# Editing an antibody Fv against the regulator ImmR

## The starting design

The starting design was an antibody Fv modelled against the HTH-type transcriptional regulator ImmR from Bacillota. All structures and binding outcomes here were computed, not measured.

Target: MNFKSMGQKIKRARERKGYTQEELAERVNLSVQHISVIERGIKAPRLETFLNIANELDVDADYLLADLLNVSEQLTSNELYDMMAEVSKKEKRRILEVVKVLIEMADK

Starting design: VH: QITLKESGPTLVKPTQTLTLTCTVSGFSLTKKIVHWIRQPPGKALEWLGVIWGEGKINYNAAFMSRLTITKDNSKNQVVLTMNNMDPVDTATYYCARDDTEVLSFAYWGQGTLVTVSS VL: DIQMTQSPSSLSASVGDRVTITCKASQDIFIVLAWYQQKPGKAPKLLIYDATKRLTGVPDRFSGSGYGTDFTFTISSLQPEDIATYFCQQLYEFPYTFGQGTKLEIK

Folding the sequences together gives this model.
Amino acid sequence: MNFKSMGQKIKRARERKGYTQEELAERVNLSVQHISVIERGIKAPRLETFLNIANELDVDADYLLADLLNVSEQLTSNELYDMMAEVSKKEKRRILEVVKVLIEMADK
Amino acid sequence: QITLKESGPTLVKPTQTLTLTCTVSGFSLTKKIVHWIRQPPGKALEWLGVIWGEGKINYNAAFMSRLTITKDNSKNQVVLTMNNMDPVDTATYYCARDDTEVLSFAYWGQGTLVTVSS
Amino acid sequence: DIQMTQSPSSLSASVGDRVTITCKASQDIFIVLAWYQQKPGKAPKLLIYDATKRLTGVPDRFSGSGYGTDFTFTISSLQPEDIATYFCQQLYEFPYTFGQGTKLEIK
């Protein structure tokens, strides 16, 4: 199983929060090297570590795990999450209303 | 250039408190972590603890009851205090820092030998 | 705590020999292992990080291999200046722990 995508998402989330690897490691009580191997996809974190990281970075578990799960809509969710990461809350709502219309039209 | 240098007494009597200072240059203690490591003569290195950029400390449990690590970011100093010294604590004491990219101890102080004897 | 068991504790070899030192971790540390050289009276010098990667400036006769719990450090062709003590370190979890070292001598 390839953990590189999950590791890169953790890294991206850490950087968006403005943390260095050292700062994240301090907050989740891991060695800096442990954070590094997780972010490089060399190892998967154990469940407790994964939850601590996700909670510290304020990210959804679904986002972090999406490329490891066997559903094509999760790949689209990853792309949408990445695209929306720099968009304001107000703009996100506007975009969501357009998405709702498109979804309703697709059922026809 | 990144440097670390240990300073303090070289001779301590049993039961006394050791205080060592690591003076750093070339990086900020607010962002980078500094470790204390010792090496008894002819023996393996022993990791004592780390002080993080935000000030959190992790201690080696074997020394935790008598070990304190503090820092002064404005003076670029990390201070090791070890209470109740014993002859078995005779060692060369190092401060060290990992490299940002290789994340292993690439930067060491020269070390200071501390002898504990009556 | 993760114990690092290193072997042999001392080694005598001739110039040009291939030297092999092993390090065993008491639990899985993946690749989070470093190798150091230490000459008498000097601070340790980092040679290998991430189990296999040579630090810039380290001669290519030094190499590391391994994953998980079993690690090997190799000097492909021993040189006179390689007389030192070599030791491994895990950086996977606190407390960081070191192998007891291998004292390398030229016979």

Binder residues carry H: (heavy chain) or L: (light chain), and target residues have no prefix. Numbering is sequential along each chain.

The heavy chain covered an acidic helix. H:Lys32 formed a salt bridge with Glu22, H:Trp52 lay against Ala25, Glu26 and nearby Val32, and H:Leu103 met Val32 and Gln33. CDR-L3 gathered around Ser31, Gln33 and His34, while CDR-L1 reached the loop residues Ile42 and Lys43, and L:Asp50 paired with Arg40. Each round edited the best design so far, called the parent.

## Round 1: H:W52K and L:V32W

H:W52K with L:V32W was predicted to impair binding severely. In the parent, H:Trp52 of CDR-H2 covered Ala25, Glu26 and Val32, and L:Val32 of CDR-L1 touched Gln33 and Val37. The variant could not be placed reliably on the target. Losing a broad nonpolar face, crowding a small site, or both could have been responsible.

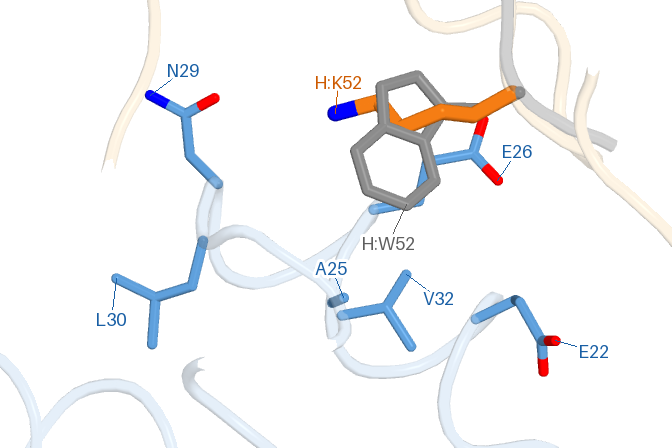
H:W52K laid onto the parent's pose near Glu22, Ala25, Glu26 and Val32, with the old side chain gray, the new one orange and target residues blue. Dashes in these pictures mark polar contacts in a single prediction; the description keeps to bonds found in a majority of the models.

## Round 2: L:L91F and L:Y92F

Together, L:L91F and L:Y92F were expected to reduce affinity. In CDR-L3, L:Leu91 had rested against Gln33, and L:Tyr92 had hydrogen-bonded to His34 and Lys43. No dependable model of the complex emerged, so added bulk at the first position and the missing hydroxyl at the second remained only possible causes.

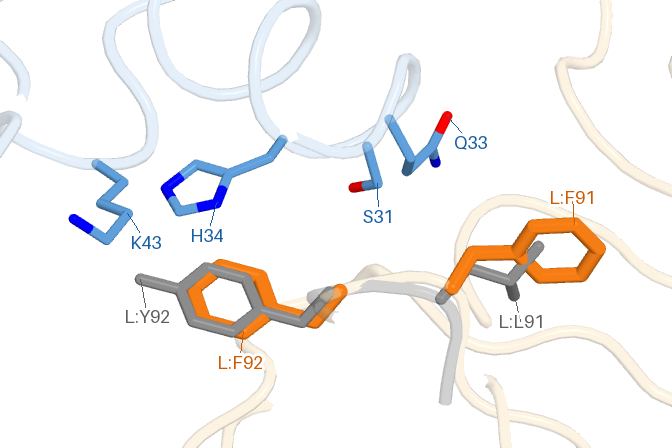
L:L91F and L:Y92F beside Ser31, Gln33, His34 and Lys43.

## Round 3: L:F30Y and L:Y92L

The pairing of L:F30Y and L:Y92L was predicted to improve binding greatly. In CDR-L1, L:Phe30 had touched only Lys43, whereas tyrosine reached Ile42 too. L:Leu92 kept the backbone hydrogen bonds to Ser31 and His34 and still lay against His34, but gave up the other hydrogen bond to His34 and the contacts with Lys43. Wider coverage of the target loop may have helped, though neither edit was tested alone. Both were carried forward.

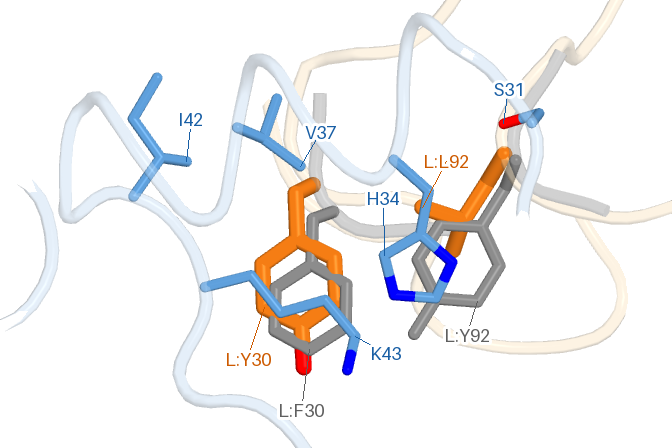
L:F30Y and L:Y92L with Ser31, His34, Ile42 and Lys43.

## Round 4: H:W52N

H:W52N was expected to reduce affinity sharply. Tryptophan had spanned Ala25, Glu26 and Val32, and with asparagine the Fv had no convincing placement. A short polar amide probably could not cover the nonpolar parts of that surface.

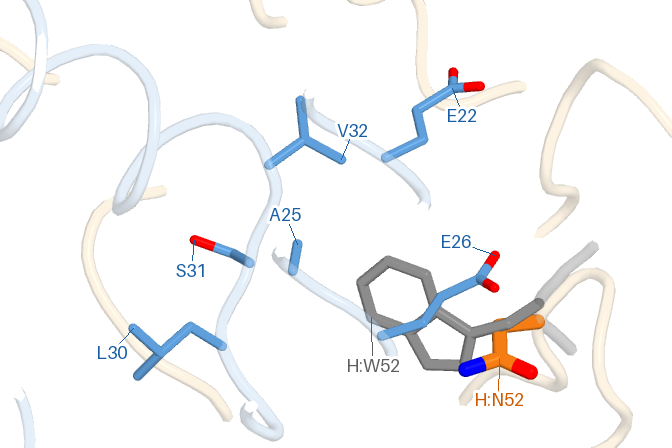
H:W52N near Glu22, Ala25, Glu26 and Val32.

## Round 5: H:I33A and L:E93D

Combining H:I33A with L:E93D was predicted to improve binding. In CDR-H1, H:Ile33 had leaned on Glu22, while alanine made a backbone hydrogen bond to it, and neighbouring H:Lys32 gained packing there. The smaller side chain may have let Glu22 approach the backbone. In CDR-L3, shortening L:Glu93 to aspartate exchanged a salt bridge with Arg46 for a hydrogen bond to His34.

Elsewhere, H:Glu54 no longer sat close to the similarly charged Glu23, and H:Trp52 lost contact with Val32. The contributions of the two edits could not be separated, and both entered the parent.

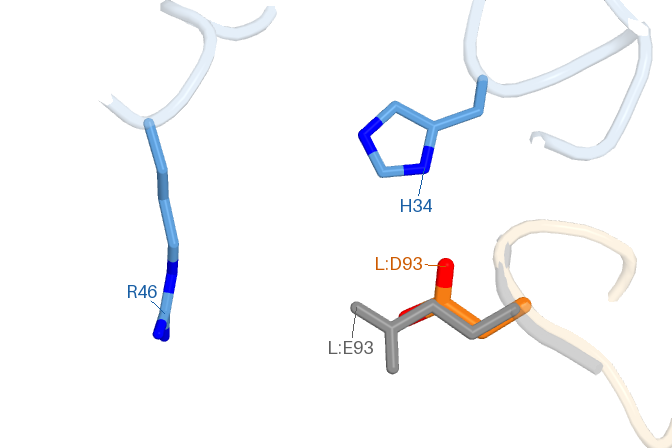
L:E93D with His34 and Arg46.

## Round 6: H:W52N and L:Y30Q

H:W52N plus L:Y30Q was predicted to impair binding heavily. Amides replaced two rings, one lying over Glu22, Ala25 and Glu26 and the other over Ile42 and Lys43, and the modelled arrangement became uncertain. H:W52N had already been damaging alone, so this said little about the glutamine.

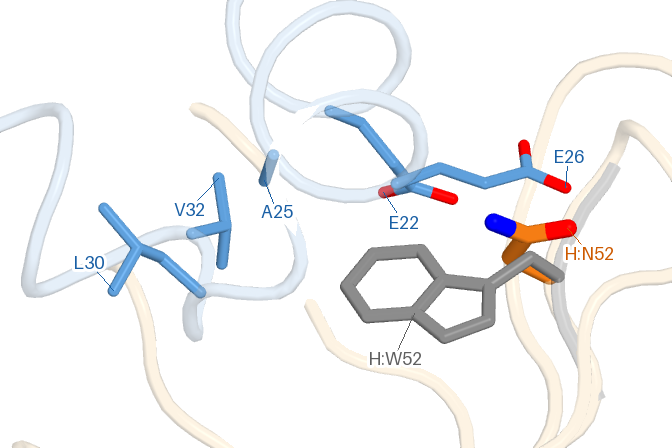
H:W52N overlaid on the parent's pose, near Glu22, Ala25 and Glu26.

## Round 7: H:L103F and L:Y30R

Introducing H:L103F and L:Y30R was expected to reduce affinity by a wide margin. H:Leu103 in CDR-H3 had fitted against Val32 and Gln33, and L:Tyr30 against Ile42 and Lys43. The variant gave no trustworthy structure. Phenylalanine may have been too bulky, or arginine unwelcome beside the positive Lys43.

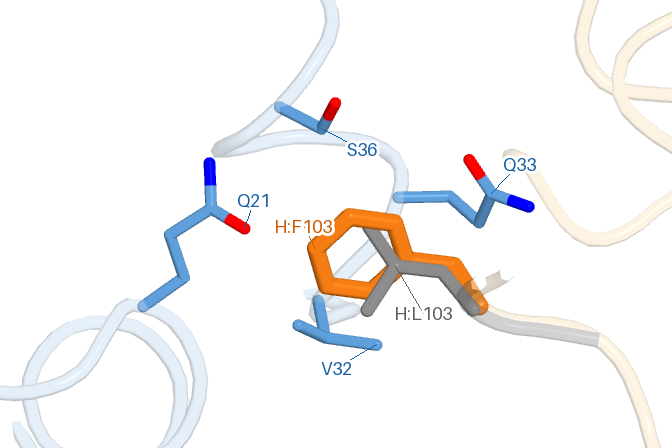
H:L103F superimposed on the parent's pose, with Gln21, Val32, Gln33 and Ser36.

## Round 8: L:Y30D

On its own, L:Y30D was predicted to impair binding strongly. Aspartate kept the contact with Ile42 but lost tyrosine's contact with Lys43, which L:Leu92 now touched instead. No salt bridge appeared despite the opposite charges, suggesting that this lysine was better met by a ring along its hydrocarbon stem.

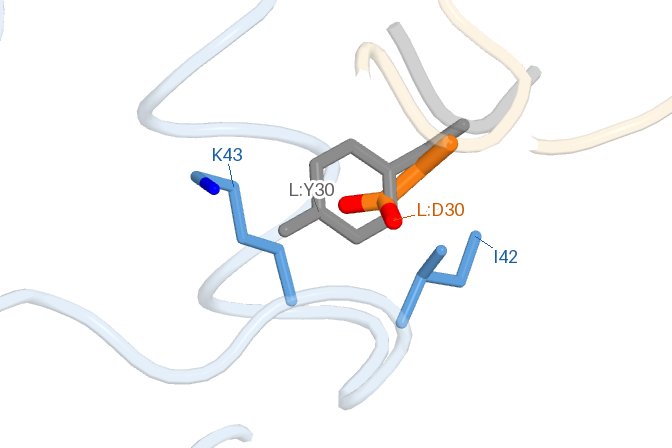
L:Y30D beside Ile42 and Lys43.

## Round 9: L:Y30K

L:Y30K was expected to reduce affinity steeply. With lysine replacing the ring that had covered Ile42 and Lys43, the complex could not be modelled with confidence. Repulsion from Lys43 was plausible, but since both charges fared badly here, loss of the aromatic surface was the simpler inference.

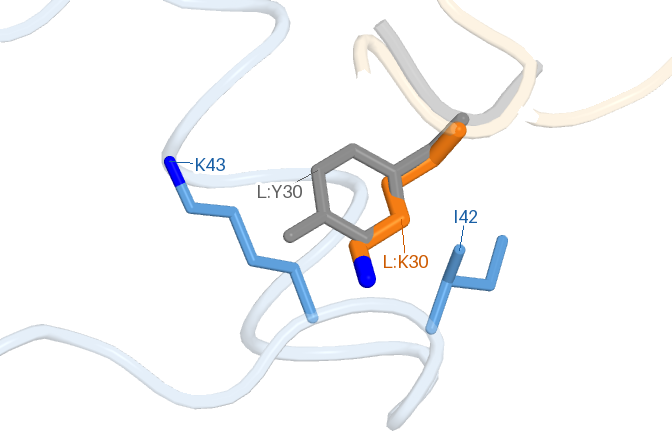
L:Y30K beside Ile42 and Lys43.

## Round 10: H:W52M

H:W52M was predicted to leave binding about the same. Methionine touched only Glu26, where tryptophan had also reached Glu22 and Ala25, but H:Gly53 gained a backbone hydrogen bond to Glu26. A long nonpolar side chain, perhaps helped by that bond, seemed able to stand in for the ring. The parent kept tryptophan.

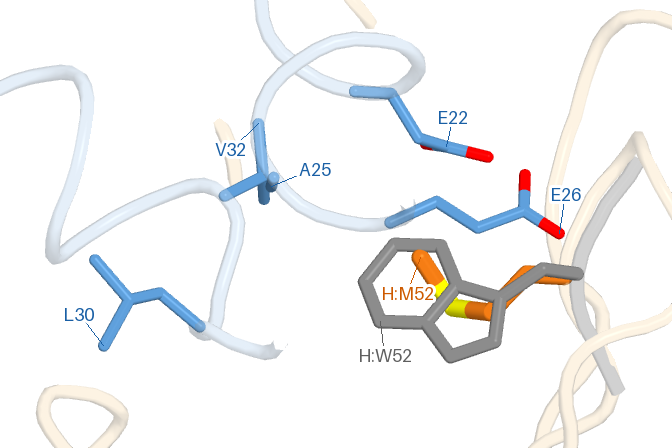
H:W52M among Glu22, Ala25, Glu26 and Val32.

## Round 11: L:L92V

The edit L:L92V was predicted to impair binding severely. Leucine had lain against His34 while its backbone bonded to Ser31, and the valine variant had no reliable placement. Valine is shorter and branches next to the backbone, so it may have fallen short of His34 or strained the loop.

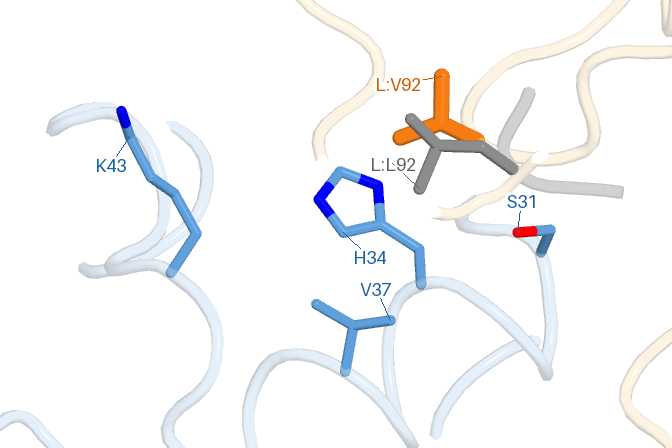
L:L92V with Ser31, His34, Val37 and Lys43.

## Round 12: L:L92Q

L:L92Q was expected to reduce affinity. Glutamine retained the backbone hydrogen bond to Ser31 and made one to His34 that the current parent lacked, but it lost leucine's packing against His34. Nonpolar contact with the histidine ring apparently mattered more than the extra bond.

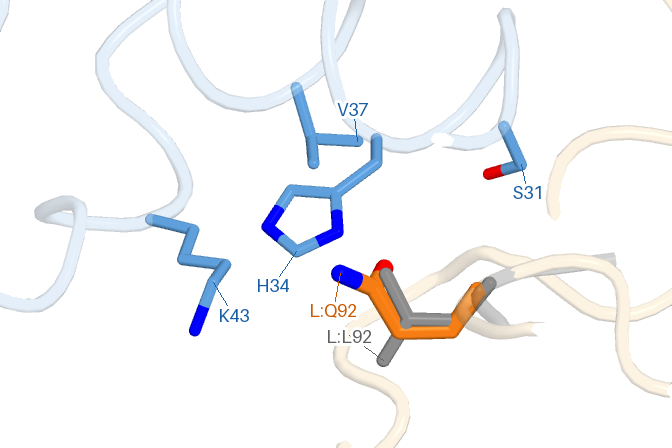
L:L92Q with Ser31, His34, Val37 and Lys43.

## Round 13: L:D93Q and L:F94T

Made together, L:D93Q and L:F94T were predicted to impair binding greatly. L:Asp93 had hydrogen-bonded to His34, and L:Phe94 had covered Ser31. The pair removed a charge and a ring from CDR-L3, but the resulting model was too uncertain to show which loss mattered.

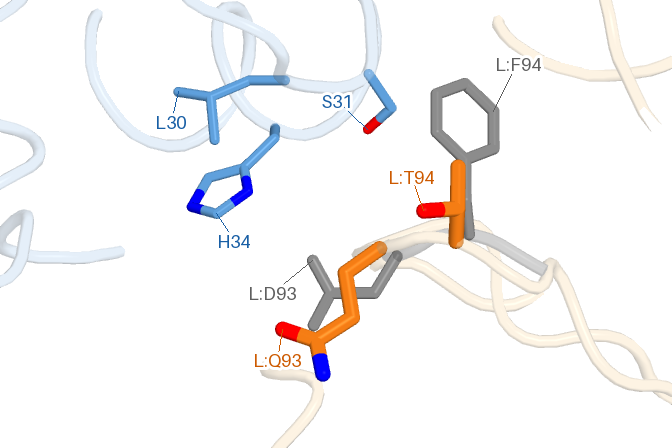
L:D93Q and L:F94T near Leu30, Ser31 and His34.

## Round 14: H:L103I and L:Y96V

H:L103I with L:Y96V was expected to reduce affinity. Isoleucine preserved leucine's contacts with Val32 and Gln33, including the backbone hydrogen bond, and H:Trp52 regained Val32. L:Tyr96 in CDR-L3 had touched Ser31, whereas valine made no lasting contact with the target. That pointed toward the lost tyrosine, although the edits were not separated.

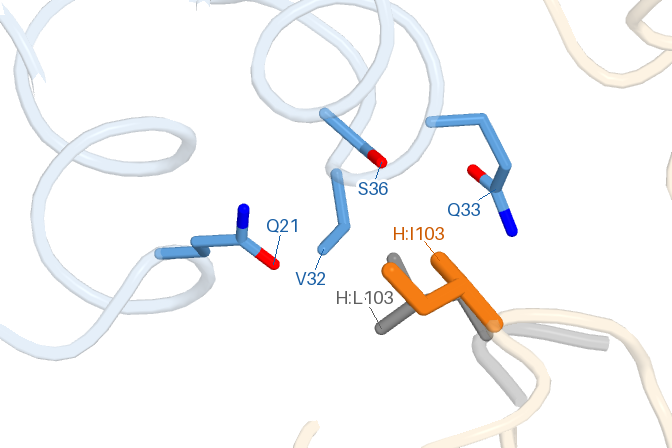
H:L103I with Gln21, Val32, Gln33 and Ser36.

## Round 15: H:W52A

H:W52A was predicted to impair binding drastically. Only a methyl group remained where the indole had covered Glu22, Ala25 and Glu26, and no credible complex was obtained. Alongside the asparagine and methionine results, this suggested that the position needed nonpolar bulk.

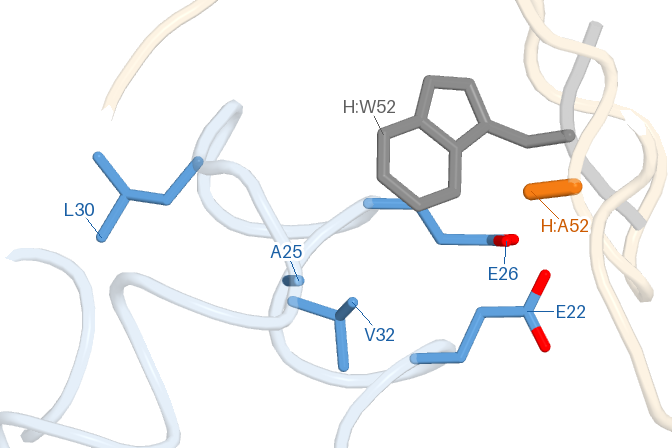
H:W52A near Glu22, Ala25, Glu26 and Val32.

## Round 16: H:L103M and L:D50Y

The combination of H:L103M and L:D50Y was expected to reduce affinity sharply. It replaced the leucine against Val32 and Gln33 with a more flexible chain and removed the CDR-L2 carboxylate paired with Arg40. Either could have been costly, and the variant's position on the target was too doubtful to interpret.

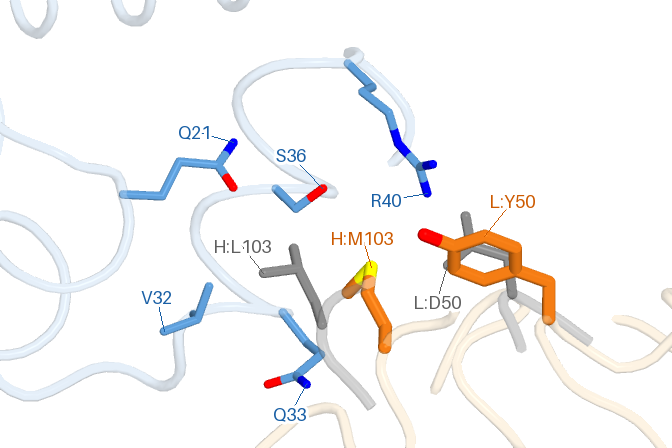
H:L103M and L:D50Y with Val32, Gln33, Ser36 and Arg40.

## Round 17: H:D98L

H:D98L was expected to enhance affinity. H:Asp98 in CDR-H3 had held a negative charge close to Glu22. Leucine only grazed Val32 and Gln33, so the benefit probably came more from relieving repulsion than from its own packing. L:Tyr96 also gained a hydrogen bond and packing with Gln33. The edit was carried forward.

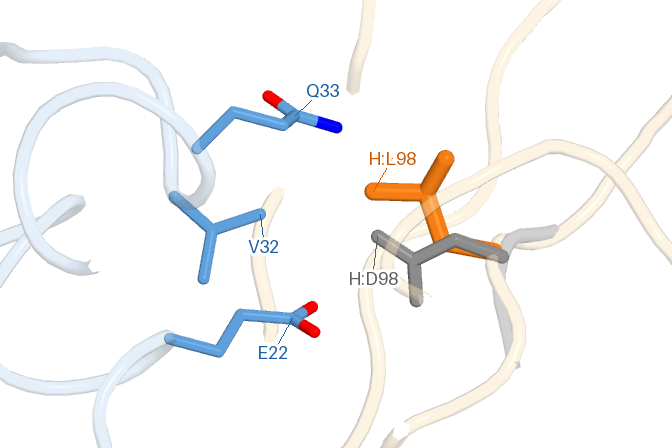
H:D98L near Glu22, Val32 and Gln33.

## Round 18: L:D50E

With L:D50E, predicted binding was essentially unchanged. Glutamate formed a salt bridge with Arg40 as aspartate had, suggesting that the flexible arginine could accommodate either length. The parent retained aspartate.

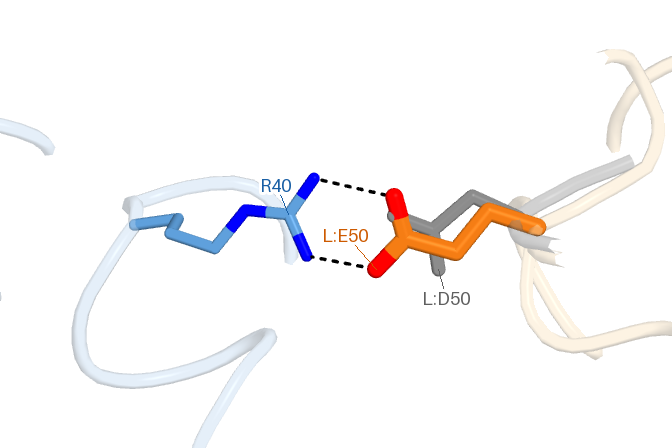
L:D50E beside Arg40.

## The final design

The best design came from round 17 and carried H:I33A, H:D98L, L:F30Y, L:Y92L and L:E93D. Together these edits were predicted to improve binding greatly over the start, and the interface was modelled with confidence.

Final design: VH: QITLKESGPTLVKPTQTLTLTCTVSGFSLTKKAVHWIRQPPGKALEWLGVIWGEGKINYNAAFMSRLTITKDNSKNQVVLTMNNMDPVDTATYYCARLDTEVLSFAYWGQGTLVTVSS VL: DIQMTQSPSSLSASVGDRVTITCKASQDIYIVLAWYQQKPGKAPKLLIYDATKRLTGVPDRFSGSGYGTDFTFTISSLQPEDIATYFCQQLLDFPYTFGQGTKLEIK

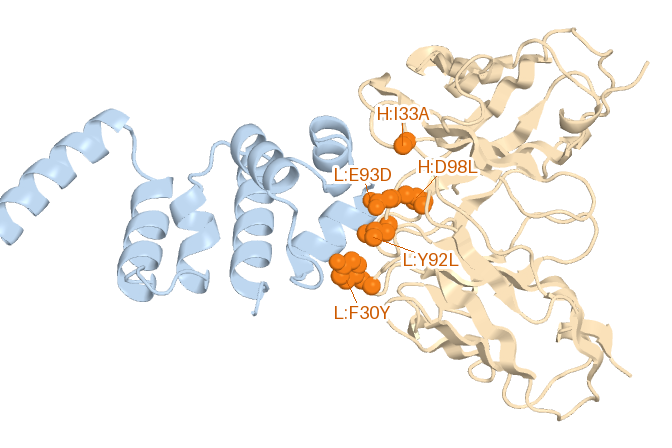
The whole final complex, with the target pale blue, the binder pale orange and side chains that differ from the start as orange spheres.

## What this target wants from a binder

Along the acidic helix, the predictions favored a large nonpolar side chain at H:52, with tryptophan and methionine about equal and alanine and asparagine far behind. Around Glu22, the best design kept the H:Lys32 salt bridge and had leucine instead of an acid at H:98. A small H:Ala33 was favored too, though only tested together with L:Asp93, which bonded to His34.

Around Ser31, Gln33 and His34, the models favored backbone hydrogen bonds backed by closely fitting side chains. Leucine at L:92 outranked both valine and glutamine. H:Leu103, L:Val32, L:Leu91, L:Phe94 and L:Tyr96 appeared worth keeping, although each was changed only in paired edits. Farther along, the predictions favored an aromatic ring at L:30 against Ile42 and Lys43, and accepted either acid at L:50 opposite Arg40.

The changes to avoid, by these predictions, were small or polar residues at H:52, either charge at L:30, a shorter or polar replacement for L:Leu92, and a negative charge facing Glu22.